# Mutating a minibinder against the RelE toxin

The target is RelE, the toxin of a bacterial toxin-antitoxin (addiction) module. The site centres on a helix that displays arginines alongside hydrophobic side chains, and the binder is a helical miniprotein of 75 residues.

Target sequence: MSWGEVELESEVDEWFDTLDQEDRETAAFHVDLLAERGVLLGEPYTRQLRGKLRDLRLHLHREVVRITCWVAPCRRIILLTAFHEQRMHESAEIERAWRAMQRCIVEAHTADEE

Starting binder: PSKEELENAKIFIAYLEKNGVDPKAVKDLDEEIVKLMEEFLRKNLGIKKKDMSKAEYEEKIIDLAMAAQAILKAQ

Computed backbone of the complex, before any changes:
């Protein structure tokens, strides 16, 4: 039925809680679509930022929000960070998301007995 | 990254080359790379998993990775 699962890091989960009902429904629709289509939901819906790091642009009622994500093993899409589209500070936001992705990867490899 | 972190990352890059590993693989952080990072932290920096929380230890690995990636990107 679905391609896989979408997992939200705490920042994205908390961001969802800030949305009014209309924007939350819009965001939830796109997250559900991502879970159903997985990596087939390519451009223009998601785009590559750096290596495995991608983002999803959400056009909400009064703003555009970018949700960074990556495709993890076992058909999981991890939503890492959320930030408002802006002319400045984009590279800082991309670097922040990159570090969050690297943390997920490292956590998978630093368990005892690997 | 701090000056010390960059210096340690340069040494780590050389360590990878000595072991026959392409340093650009640091971008992927696969199991082999992370194991080499753990070995480097222990042997060269005295940083051991048992001496700190799992989260703190993972941050040490991420700090090394980010510094190494920054050096490689500048080349």

At the start, the binder's fourth helix supplies most of the interface. Its I61 and I62 rest against target V106, its E59 and D63 pair with target arginines, and its M66 and Q69 meet target W98.

All structures and effects here are a structural model's predictions, plausible but untested. Each candidate is compared with the parent sequence, meaning the best design so far, and mutations are always in the binder.

## I61M

I61 lies against target V106. With methionine there, the candidate ranks worse and cannot be placed reliably on RelE. The longer, more flexible side chain may fit this spot poorly.

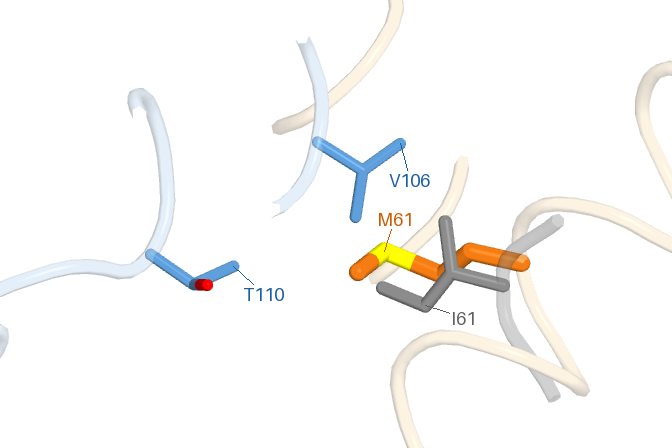
I61M beside target V106 and T110, with the old side chain gray, the new one orange and target residues blue. Each close-up shows one of several predicted models, with close polar atoms joined by dashes; only those that persist from model to model count as bonds in the text.

## L29F and E58Y

Loop residue L29 touches target Q102, while E58 in helix 4 contacts target V106 and E107 and hydrogen-bonds to T110. The pair ranks lower, and its binding mode is uncertain. Aromatic bulk could crowd the interface, but neither mutation can be blamed individually.

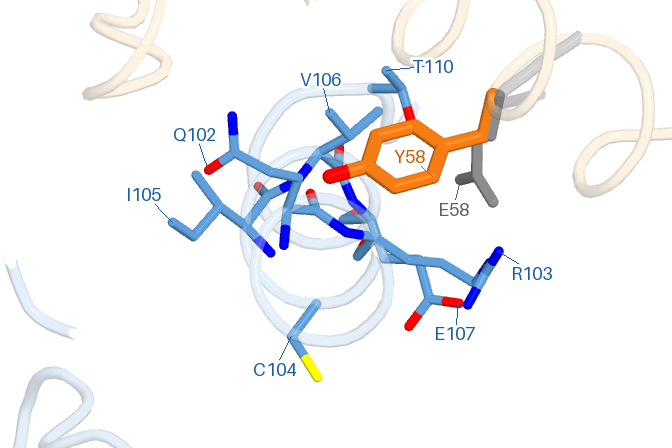
E58Y overlaid on the parent's pose, near target V106, E107 and T110.

## K27Y and D63L

K27 in helix 2 grazes target W98 and Q102, and D63 forms a salt bridge with target R99. This candidate is predicted to bind more weakly, with no dependable placement. Leucine cannot keep the salt bridge, a plausible cost, although the tyrosine may contribute too.

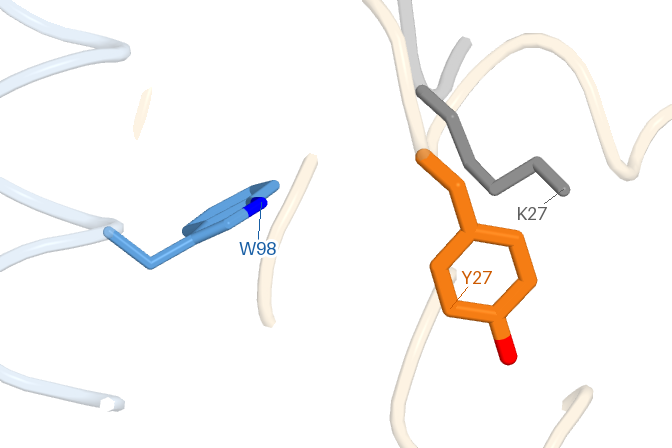
K27Y next to target W98.

## L45P

L45 sits in helix 3 and makes no lasting contact with RelE. Proline ranks worse and leaves the complex poorly defined. It lacks the backbone NH that helices use for hydrogen bonding, so the damage is probably to the binder's own fold.

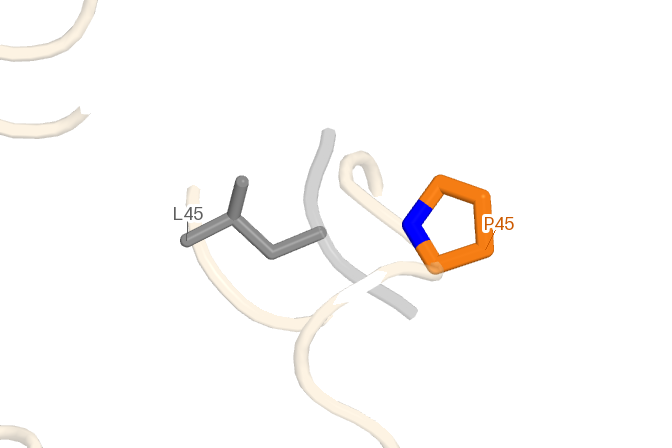
L45P overlaid on the parent's pose, with no target residue close enough to draw.

## D28N

D28, in a loop, only brushes target I105. The asparagine candidate ranks lower, and its contacts cannot be read with confidence. Because asparagine is nearly the same size, the lost negative charge is the likelier cause.

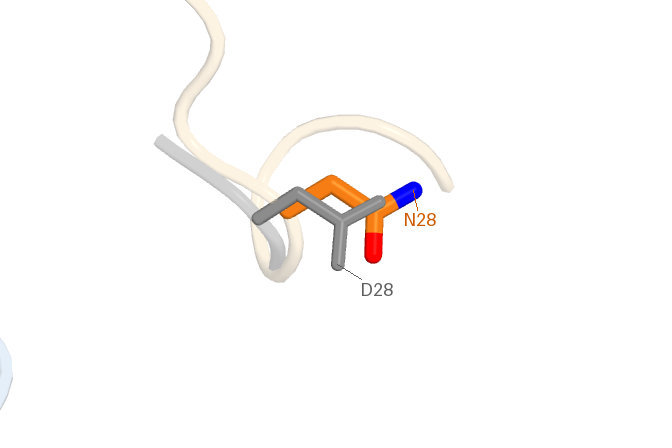
D28N superimposed on the parent's pose, with no target residue in drawing range.

## L29K

Here L29, which leans on target Q102, changes alone. Predicted binding is weaker, and no clear arrangement emerges. Lysine probably places a charge where a compact hydrophobic side chain fits better.

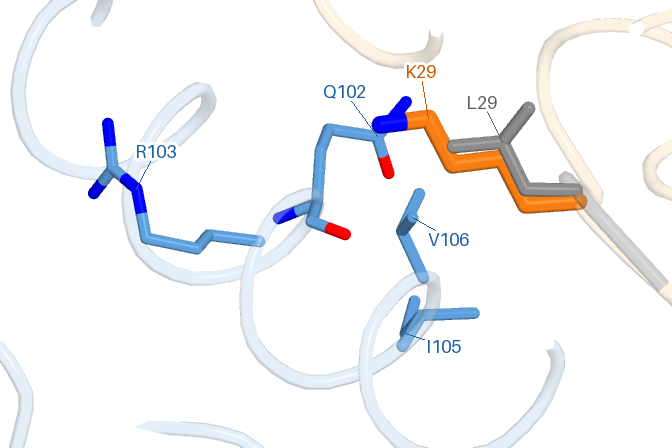
L29K overlaid on the parent's pose, with target Q102, R103, I105 and V106.

## K35E

K35, in helix 3, has no persistent target partner in the parent sequence. Reversing its charge leaves the ranking about the same. Glutamate finds no steady partner either, which may explain the indifference, and lysine stays.

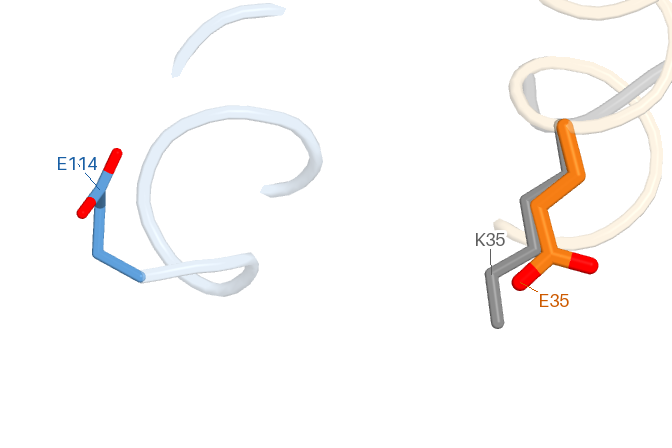
K35E shown with target E114.

## K27E

This charge reversal affects K27, which skims target W98 and Q102. The candidate ranks better. E27 forms a salt bridge with R50 on a target strand, so a marginal residue likely becomes useful by complementing a nearby positive charge. K27E enters the parent sequence.

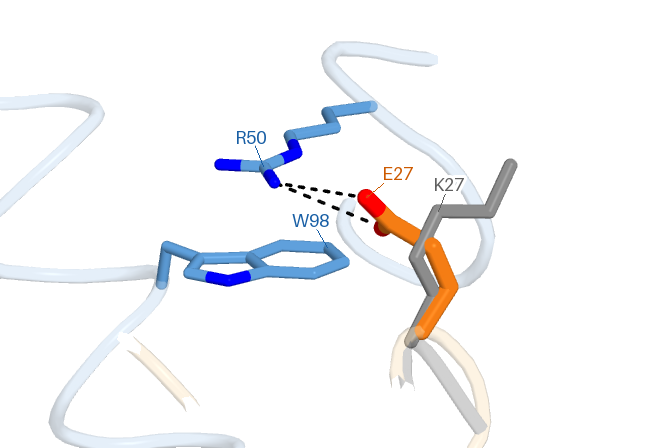
K27E with target R50 and W98.

## M66I and Q69E

In helix 4, M66 now rests on target E95 and W98, and Q69 hydrogen-bonds to target W98 and Q102. Mutating both ranks far worse, with no trustworthy pose. Isoleucine lacks methionine's reach, and glutamate exchanges a hydrogen-bond donor for a charge. Either could disrupt the patch around target W98.

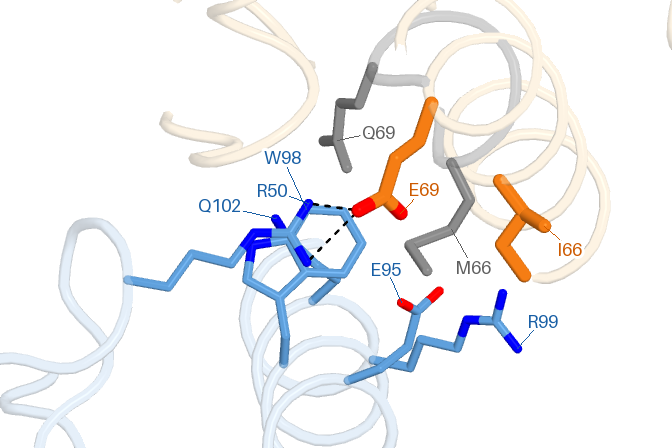
M66I and Q69E among target R50, E95, W98, R99 and Q102.

## D30M

Loop residue D30 makes only glancing contact with target H109. Methionine ranks far lower, and the binder's position becomes uncertain. So faint a contact does not explain the drop. Aspartate often caps the start of a helix, and it may do so for helix 3.

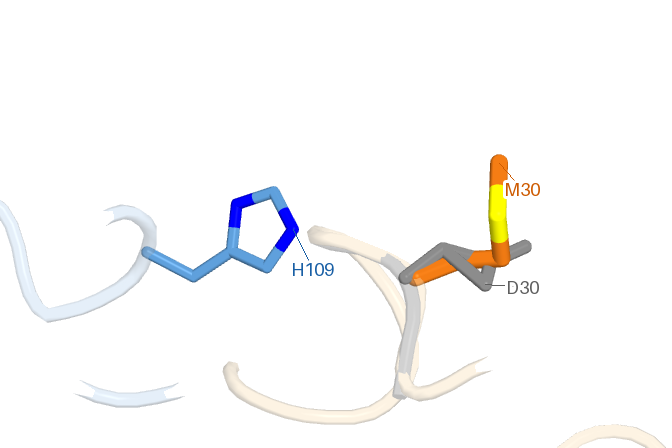
D30M overlaid on the parent's pose, near target H109.

## D28Y

D28, still at the fringe of target I105, becomes tyrosine. The candidate is predicted to bind more weakly. Despite its size, the ring makes the same faint contact. Both tyrosine and asparagine remove the carboxylate, suggesting that charge matters here.

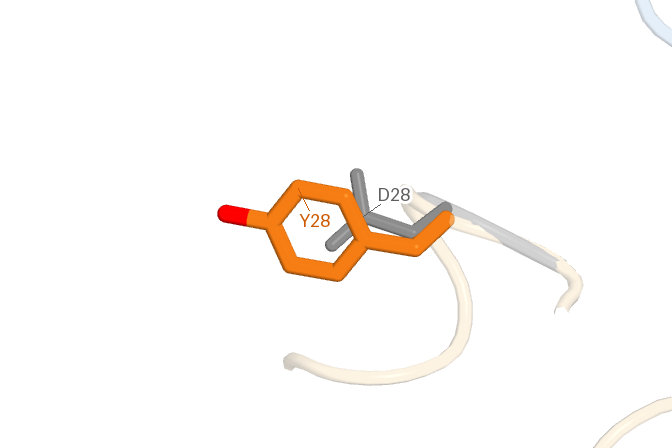
D28Y, with no target residue near enough to show.

## E31N

E31 in helix 3 lies against target H109. Asparagine ranks higher. N31 hydrogen-bonds to that histidine, as does binder E38, and binder D28 gains a salt bridge with target K52. The shorter, neutral side chain may let this region settle more favorably, even though binder E38 now approaches the like-charged target E113. E31N is carried forward.

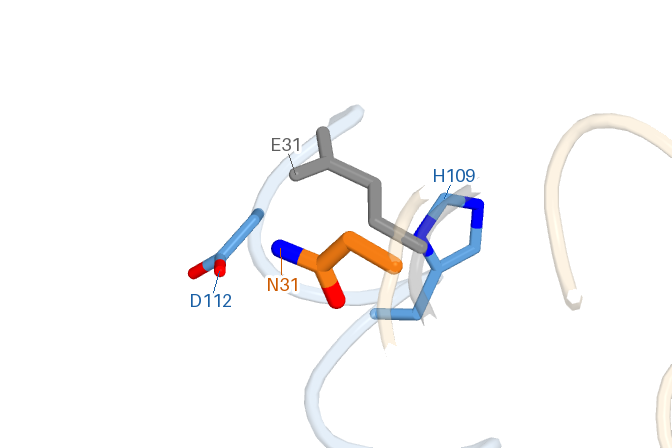
E31N with target H109 and D112.

## L29F and E59R

L29 now contacts target I105, while E59 in helix 4 forms salt bridges with target R99 and R103. This combination ranks far worse and gives no reliable complex. An arginine facing arginines should be repelled, but the phenylalanine is never tested alone and may share the blame.

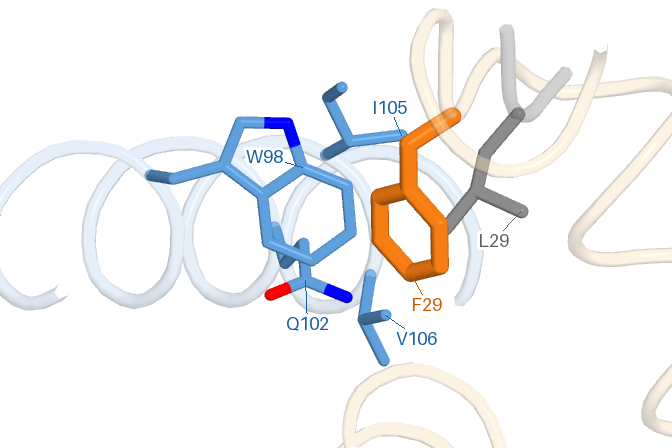
L29F with target W98, Q102, I105 and V106.

## D63E

D63 pairs with target R99, and glutamate keeps the charge while adding a methylene. The candidate is predicted to bind far more weakly, and its placement is unresolved. This position apparently depends on side-chain length as well as charge.

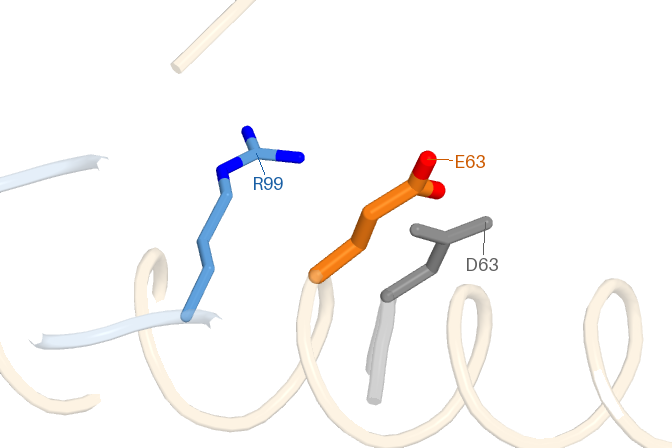
D63E beside target R99.

## E58I and I62V

E58 touches target V106, E107 and T110, hydrogen-bonding to the threonine but sitting near the glutamate's like charge. I62 lies across target R99, R103 and V106. Together, the mutations rank better.

I58 keeps contact with target V106 and E107, and V62 adds target Q102 to its neighbors. Binder N31 and E38 lose their hydrogen bonds to target H109, and binder K54 loses its packing against target T110. Relief of repulsion and a snugger fit may outweigh those losses, though the mutations' shares cannot be separated. Both join the parent sequence.

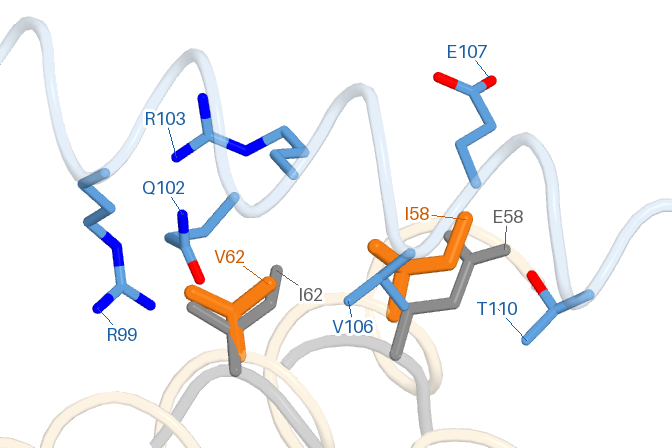
E58I and I62V against target R99, Q102, R103, V106, E107 and T110.

## E59D

E59 bridges target R99 and R103. Shortening it makes little difference to the ranking. D59 keeps those salt bridges, and binder I58 gains contact with target R103, so either acid seems able to reach the flexible arginines. The parent sequence retains E59.

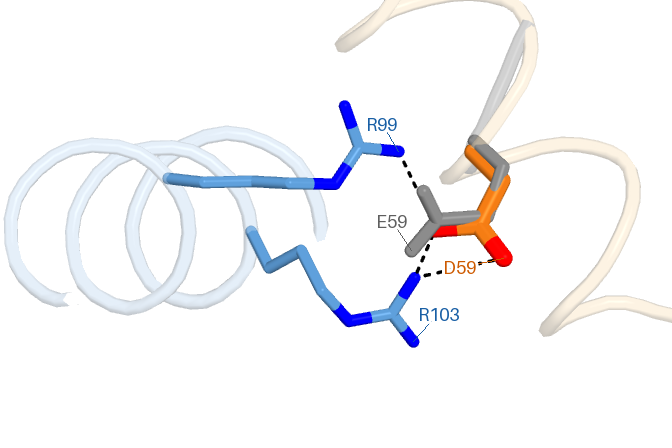
E59D with target R99 and R103.

## K54H and Q69D

K54 in helix 4 lightly touches target E107 and A111. Q69 rests on target W98 and hydrogen-bonds to it and to Q102. The candidate ranks far lower.

Yet new contacts appear: H54 meets target T110, D69 forms a salt bridge with target R50, and binder L29 and M66 gain contact with target Q102 and W98, respectively. Losing the glutamine's interactions may cost more than these provide. That fits the Q69E candidate too, although neither isolates position 69.

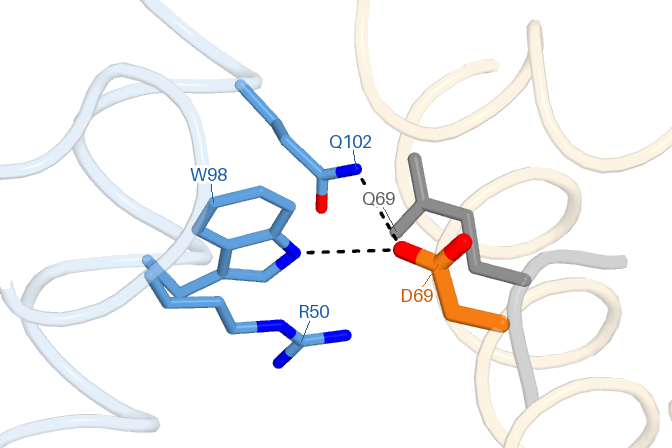
Q69D with target R50, W98 and Q102.

## E59D and I61A

E59 pairs with target R99 and R103, and I61 sits against target V106. This candidate ranks about level with the parent sequence, which stays unchanged.

D59 keeps the salt bridges, while A61 scarcely reaches target V106. Binder L29 and I58 gain contact with target Q102 and R103, respectively, and binder N31 regains its hydrogen bond to target H109, but binder D28 loses its bridge to target K52. These shifts may offset one another. Position 61 seems to tolerate shortening better than lengthening, though methionine is tested in a different parent.

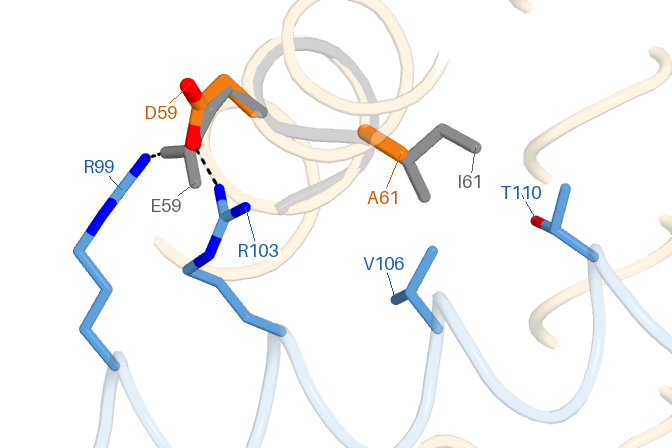
E59D and I61A with target R99, R103, V106 and T110.

## The final design: K27E, E31N, E58I and I62V

The best design carries these four mutations, ranks far better than the start and has a confidently predicted interface.

Final binder: PSKEELENAKIFIAYLEKNGVDPKAVEDLDNEIVKLMEEFLRKNLGIKKKDMSKAEYIEKIVDLAMAAQAILKAQ

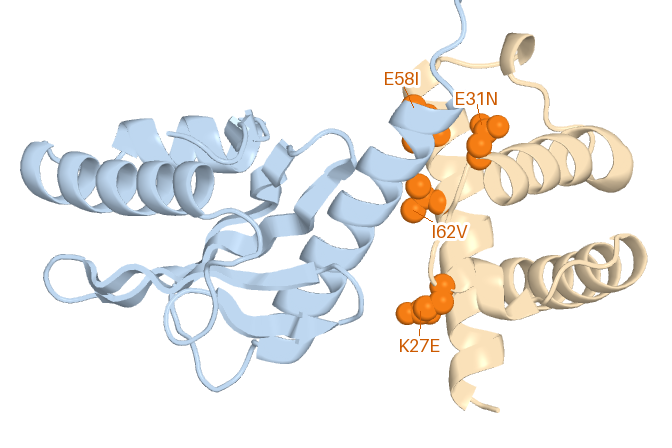
The final complex, with the target pale blue, the binder pale orange and side chains that differ from the start as orange spheres.

## What RelE wants from a binder

The predictions favor acids facing the target's basic residues: binder E27 at R50, D28 at K52, either acid at position 59 against R99 and R103, and aspartate rather than glutamate at position 63 against R99. Around target V106, they favor compact hydrophobic side chains, with binder I58 and V62 supported as a pair.

On the flanks, the preferred design uses neutral residues. Binder N31 and V34 lie against target H109, whose backbone also hydrogen-bonds to binder K35. At the other end, binder M66 rests on target R99, and binder Q69 offers an amide to target W98 and Q102.

The predictions argue against methionine at binder position 61, lysine at 29, proline within helix 3 and, from paired mutations only, an acid at 69 or arginine at 59. They also favor keeping the binder's loop aspartates, D28 and D30, even where their contacts with the target look slight.